Engineer: The target is Pyridoxamine 5'-phosphate oxidase N-terminal domain-containing protein.

Target sequence: MTSIERLLEVYPLSPAPNSLAKESVTILPTHARVIAASPFCVIATVGDGGLDQSPRGDAPGFVTVRDERTLVVPDRRGNNRLDTLRNVVADPRVGLVFLVPGVGEELRVRGTAVVSTDPAELARHEVRGVRPASVLVVTVERVYFQCARAIKRSRLWDNEARVDPGTVPSAGQMTREAGGFGSDDEAADYDRELDARQDATLY

Starting nanobody: QLQLVESGGGLVQAGGSLRLSCTASGSAYEMGWFRQGPGKEREFVAYINSYIDSTDYADSVKGRFTISRDNAKNTLYLQMNSLKSEDTAVYYCAAFDSENYNTYVWGKGTRVTVSS

Co-folded model of the target and the binder:
Amino acid sequence: MTSIERLLEVYPLSPAPNSLAKESVTILPTHARVIAASPFCVIATVGDGGLDQSPRGDAPGFVTVRDERTLVVPDRRGNNRLDTLRNVVADPRVGLVFLVPGVGEELRVRGTAVVSTDPAELARHEVRGVRPASVLVVTVERVYFQCARAIKRSRLWDNEARVDPGTVPSAGQMTREAGGFGSDDEAADYDRELDARQDATLY
Amino acid sequence: QLQLVESGGGLVQAGGSLRLSCTASGSAYEMGWFRQGPGKEREFVAYINSYIDSTDYADSVKGRFTISRDNAKNTLYLQMNSLKSEDTAVYYCAAFDSENYNTYVWGKGTRVTVSS
């Protein structure tokens, strides 16, 4: 599909009026309540290598709403690749998707971000005695919620739809296949230690 | 620039109570209290955000401290009850000034000393 004209031949219908009315240029009070309830979001950024996505998770409300156009996202301990931060410094455009377990609708945000090391910001986001090294201050340009159809089709919040973890390749197995480990034993060692290491380094 | 003036600090016995005030020269959605004990970094105590009608507290003060504000007077309060010696610090009022470069503005601080 290489043209909009051909795309519209496949999709001739116009959007429903209420679908268009779901957009806002500010964080409305109902949007702020959804963000305050969210323990999880995905941040999309743009870099030299293209688009990137980074999950962010913490206690509900870890992304704080400062005012109608401003969000603050703490940068927690990770793998030190800094891909999201490098992208934001080079190109400030960001997109966020907020999920609330048990809730079918998702909240989507578009805007721009800057990396901040303001001591007040860092102290405000301290958890278990550990301050984040930086925060992302997001200036919001668009907010809209996504209908619940994707969550409903996937049964994402339905306990009966959960897979048995053993039916999915482990992190060690995926790393082994990608060439990161030289042996099956190294992959198994990685998997054996994974949970404890991650739990010890959450912050 | 937004200006903040704290008051209400002093000497108090452990188990006692004290009320801090912070008068602002204008309004801000987010205001809060931070403190700095001897030889320590400045730490978060409590804040209030009037855009989302929310408050938050540091774990060390939950249940003992209450933040509130009087929007008509542009005044922020911190009611401190069941004070402990570890609450001894200089307490700073802070507000986020969204009109001037998205930065925190600080008061000069008010000293609280809790004696045993």
């Amino acid at each position: 599909m290489t043209s909009i004209e051909r795309l519209l031949e496949v999709y001739p219908l116009s959007p429903a009026p209420n679908s268009l009315a779901k957009e806002s240029v500010t964080i409305l009070p109902t949007h702020a309540r959804v963000i305050a309830a969210s323990p999880f979001c995905v941040i999309a950024t743009v870099g030299d290598g293209g688009l990137d996505q980074s999950p962010r998770g913490d206690a509900p409300g870890f992304v704080t709403v400062r005012d109608e156009r401003t969000l603050v996202v703490p940068d927690r301990r990770g793998n030190n690749r800094l891909d999201t931060l490098r992208n934001v410094v080079a190109d400030p455009r960001v997109g966020l998707v907020f999920l609330v377990p048990g809730v079918g609708e998702e909240l989507r945000v578009r805007g721009t971000a800057v990396v901040s090391t303001d001591p007040a910001e860092l102290a405000r986001h301290e958890v278990r005695g550990v301050r984040p090294a930086s925060v992302l201050v997001v200036t919001v340009e668009r907010v809209y919620f996504q209908c619940a159809r994707a969550i409903k089709r996937s049964r994402l919040w339905d306990n009966e739809a959960r897979v048995d973890p053993g039916t999915v390749p482990s992190a060690g197995q995926m790393t082994r296949e990608a060439g990161g480990f030289g042996s099956d034993d190294e992959a198994a060692d990685y998997d054996r230690e994974l949970d404890a290491r991650q739990d010890a380094t959450l912050y | 620039q937004l200006q903040l003036v704290e008051s209400g600090g002093g000497l108090v016995q452990a188990g006692g109570s004290l009320r801090l005030s912070c008068t602002a020269s204008g309004s801000a959605y987010e205001m809060g209290w931070f403190r700095q004990g001897p030889g320590k970094e400045r730490e978060f105590v409590a804040y209030i955000n009037s855009y989302i009608d929310s408050t938050d507290y540091a774990d060390s003060v939950k249940g003992r401290f209450t933040i509130s504000r009087d929007n008509a007077k542009n005044t922020l309060y911190l009611q401190m009850n069941s004070l402990k010696s570890e609450d001894t610090a200089v307490y700073y009022c802070a507000a986020f000034d969204s009109e001037n470069y998205n930065t925190y503005v600080w008061g000069k601080g008010t000293r609280v000393t809790v004696s045993s």

Analyst: All structures and binding effects discussed here are predicted, not measured.

Engineer: The binder's F96 rests against the target's R66. Does F96Y cost us anything in binding?

Analyst: No cost; predicted binding holds about level. Tyrosine keeps the contact and hydrogen-bonds to R66, while binder E30 gains a salt bridge to target R124. These bring no clear advantage, so the baseline keeps phenylalanine.

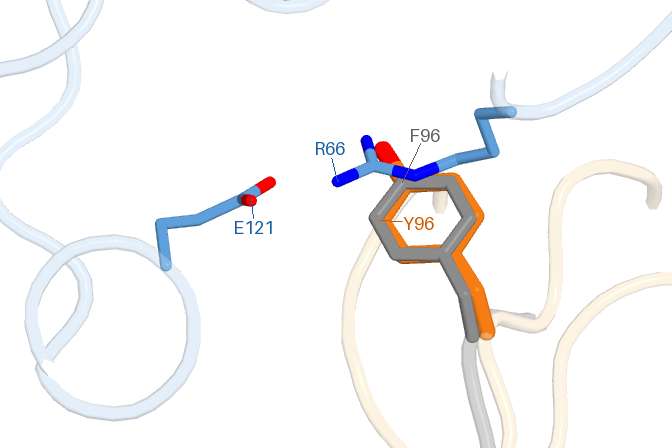
F96Y beside target R66 and E121, with the old side chain gray, the new one orange and target residues blue. Dashes in these pictures mark polar contacts in a single prediction; the text follows the consensus of the predictions, so the two can differ.

Engineer: Binder Y104 hydrogen-bonds to target R66 and lies against the helix residues A120 and E121. Does Y104K weaken binding?

Analyst: Yes, the prediction is far worse, with no reliable placement of the binder. Lysine probably misses the ring's packing and brings positive charge near R66.

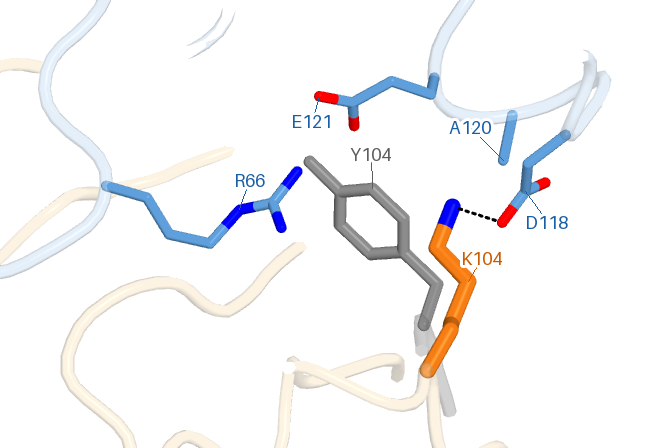
Y104K with target R66, D118, A120 and E121.

Engineer: Binder E30 forms a salt bridge with target R66. Would the E30D variant bind less well than the baseline?

Analyst: No, it is predicted to bind better. Aspartate still touches R66 but pairs with target R124, which loses its hydrogen bond to binder Y47 and salt bridge to binder D56. Binder N102 gains contacts with target V137 and T139, and Y104 a backbone hydrogen bond with target D118. The shorter acid may let the neighbouring loop settle more closely. E30D carries forward.

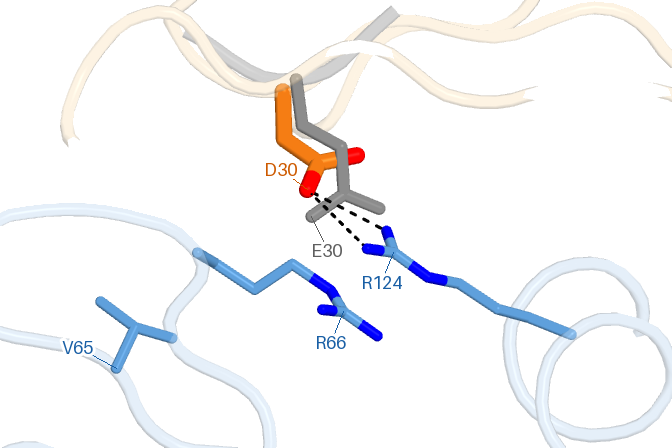
E30D with target V65, R66 and R124.

Engineer: Binder Y104 now hydrogen-bonds to target R66, R124 and, through backbone, D118, and touches D118, A120 and E121. Does Y104I cost us binding?

Analyst: Yes, the computed loss is large, and the binding arrangement becomes uncertain. Isoleucine is hydrophobic, but presumably cannot replace a flat ring tipped with a hydroxyl.

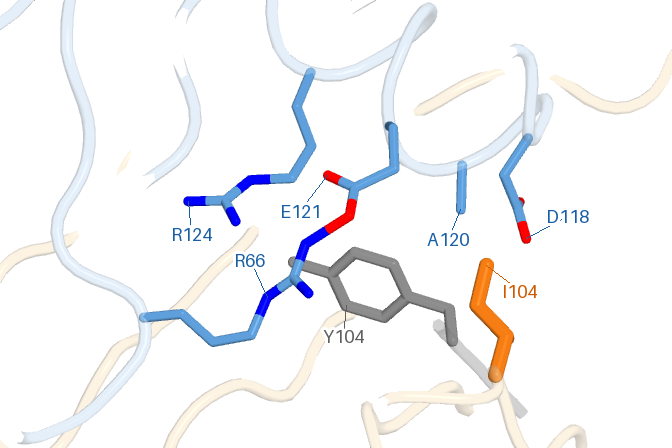
Y104I with target R66, D118, A120, E121 and R124.

Engineer: Does Y104L, replacing the same tyrosine between target R66 and the helix, weaken binding?

Analyst: Yes, severely in the prediction, again without a dependable structure. Lysine, isoleucine and leucine all fare badly, suggesting that this site needs tyrosine's ring, its hydroxyl or both.

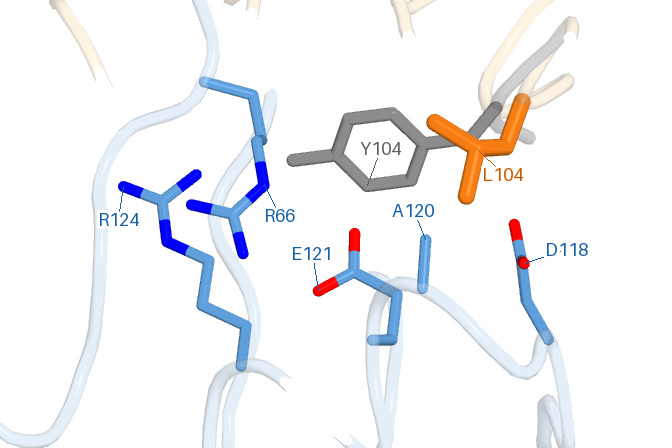
Y104L laid onto the earlier design's pose, with target R66, D118, A120, E121 and R124.

Engineer: Binder T103 hydrogen-bonds to D118 in a target loop. Would T103S bind less well than the baseline?

Analyst: Yes, less well, as modelled. Serine only grazes D118, though binder F34 gains contact with target R124. Serine also has a hydroxyl, so threonine's methyl may help orient that group or shape the loop.

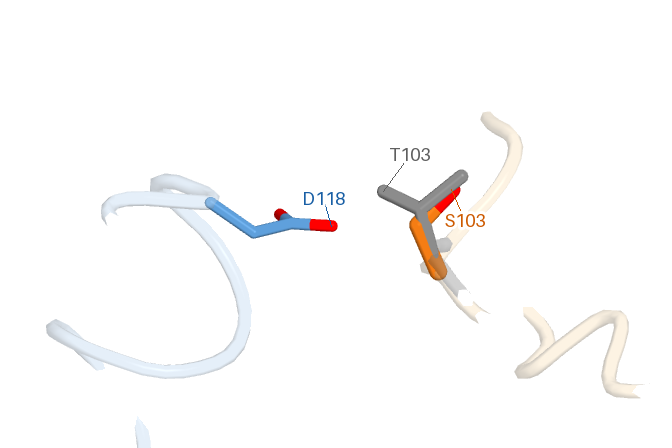
T103S with target D118.

Engineer: Binder Y101 has no lasting contact with the target. Does Y101G cost us anything?

Analyst: No, it gains predicted binding and joins E30D in the baseline. Glycine makes no consistent contact either, and binder T103 loses its hydrogen bond to target D118, so the contacts don't explain the gain. Extra backbone freedom is one possibility.

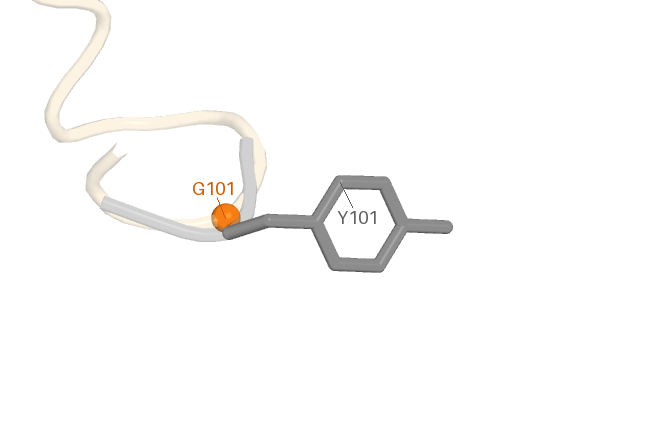
Y101G, with no target residue close enough to be drawn.

Engineer: Binder Y51 hydrogen-bonds to the backbone of target I27 and leans on D67 and E68. Does Y51R weaken binding?

Analyst: Yes, predicted binding falls sharply, and no trustworthy complex emerges. Arginine might seem suited to those acidic neighbours, but ring packing and the backbone bond probably matter more than charge.

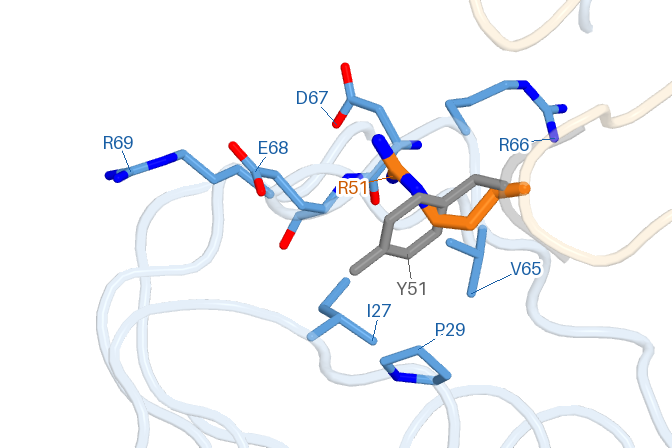
Y51R laid onto the earlier design's pose, with target residues including I27, D67 and E68.

Engineer: Would Y51H, changing that same contact with target I27, D67 and E68, bind less well than the baseline?

Analyst: Yes, far less well by prediction, and its position on the target is unresolved. Histidine is aromatic but shorter, and likely cannot reach the I27 backbone as tyrosine does.

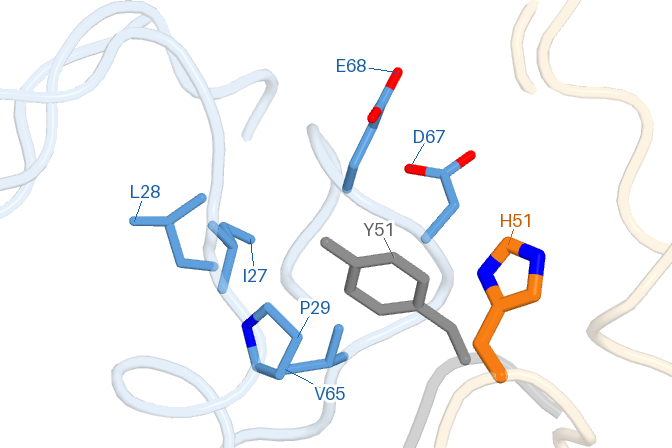
Y51H laid onto the earlier design's pose, with target residues including I27, V65, D67 and E68.

Engineer: Binder Y47 sits against R124 on the target helix. Does Y47R cost us binding?

Analyst: Yes, some modelled binding is lost. Arginine still touches R124, but this puts positive charges close together, and repulsion is the likely penalty.

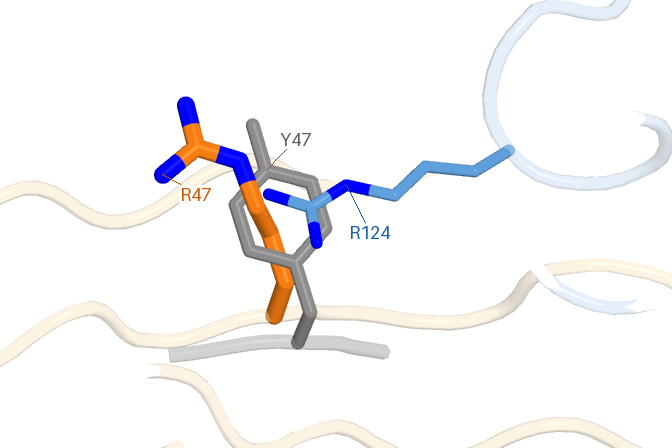
Y47R with target R124.

Engineer: Binder D30 touches target R66 and forms a salt bridge with R124. Does D30Q weaken binding?

Analyst: Yes, this candidate is predicted to be far weaker and cannot be placed with confidence. Both glutamate and aspartate pair with a target arginine, so losing the negative charge is the likely cause.

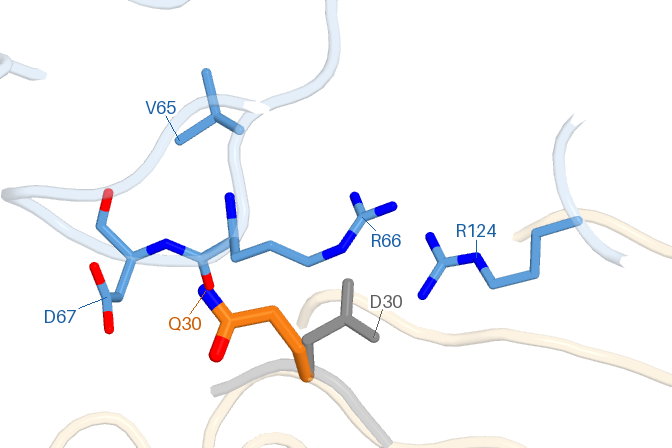
D30Q laid onto the earlier design's pose, with target V65, R66, D67 and R124.

Engineer: Binder F96 now contacts target R66 and T70. Would F96Y bind less well than this baseline?

Analyst: Yes, this time it is expected to bind less well. Tyrosine keeps both contacts but adds no hydrogen bond. Binder N102 loses its bond to target T139, and binder Y104 its backbone bond with target D118. The mutation is about neutral in the starting design, so E30D/Y101G may leave less room for the hydroxyl.

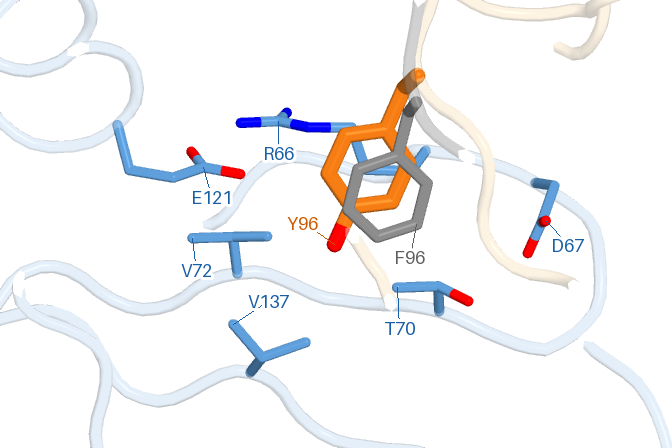
F96Y with target residues including R66, T70, E121 and V137.

Engineer: Does F96H, at the same spot against target R66 and T70, cost us anything?

Analyst: Yes, a great deal of predicted binding. Histidine hydrogen-bonds to target R66 and E121 but leaves T70. Despite some new contacts elsewhere, binder S98, N102 and Y104 lose hydrogen bonds to target D67, T139 and R66, respectively. A polar ring here seems to disturb the surrounding network.

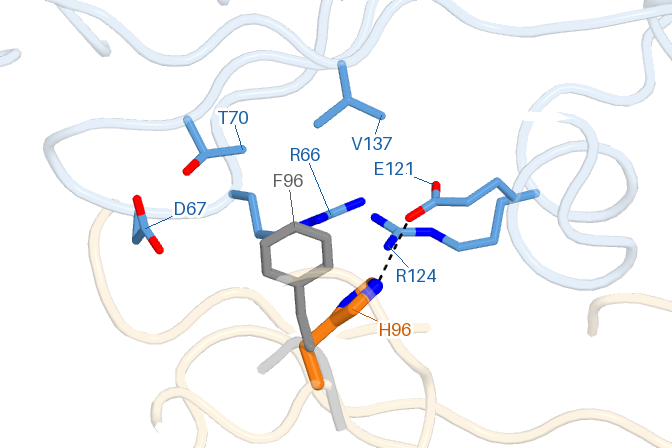
F96H with target residues including R66, D67, T70 and E121.

Engineer: Binder N102 touches target V137 and hydrogen-bonds to T139. Does N102V weaken binding?

Analyst: Yes, the predicted drop is large, with no convincing bound arrangement. Valine's side chain cannot make that bond, and its branching near the backbone may crowd the site or strain the loop.

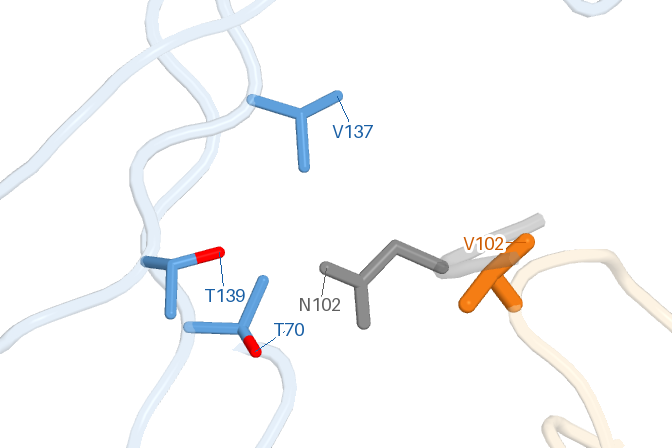
N102V with target T70, V137 and T139.

Engineer: Would N102G, removing the side chain that meets target V137 and T139, bind less well than the baseline?

Analyst: No, it is predicted to bind better, and it is kept. Glycine only brushes V137. Binder Y51 gains contact with target V65, binder S98 with target T70, and binder Y104 trades its backbone bond with target D118 for a hydrogen bond to E121. The T139 bond thus looks dispensable, pointing to shape as valine's problem.

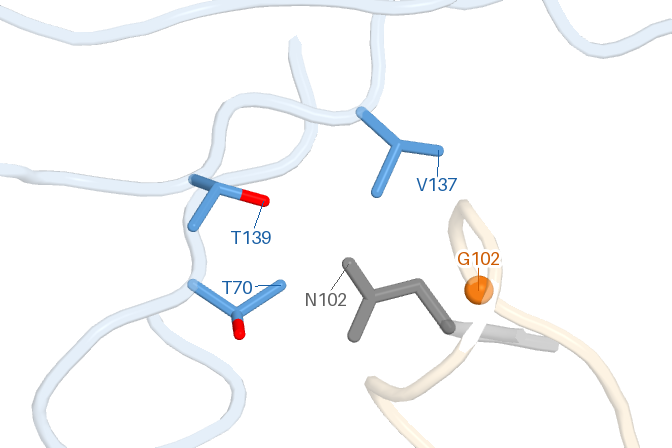
N102G with target T70, V137 and T139.

Engineer: Which candidate ranks best overall?

Analyst: E30D/Y101G/N102G, which has a confidently modelled interface and far better predicted binding than the start.

Its sequence: QLQLVESGGGLVQAGGSLRLSCTASGSAYDMGWFRQGPGKEREFVAYINSYIDSTDYADSVKGRFTISRDNAKNTLYLQMNSLKSEDTAVYYCAAFDSENGGTYVWGKGTRVTVSS

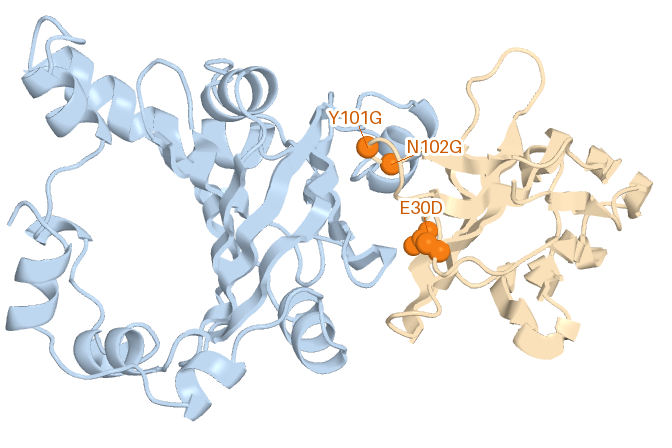
The whole final complex, with the target pale blue, the binder pale orange and the E30D/Y101G/N102G changes as orange spheres.

Engineer: What does this target want from a binder?

Analyst: The predictions favor aromatic rings and an acid around target R66 and R124. On the binder, that means tyrosine at 104, linking both arginines and E121; phenylalanine at 96, against R66 and T70; tyrosine at 47, against R124; and a negative charge at 30, preferably aspartate. They also favor tyrosine at 51, reaching the target's I27 backbone.

In the binder's loop, glycine is preferred at 101 and 102, even at the expense of some hydrogen bonds, and threonine over serine at 103. Binder E41 and R42 at target R131, and binder N49 at the backbone of target V65 and R66, also support the modelled interface, though no mutation tests them.

The predictions argue against positive charge at binder positions 47, 51 and 104, aliphatic replacements at 104, histidine at 51 or 96, glutamine at 30 and valine at 102.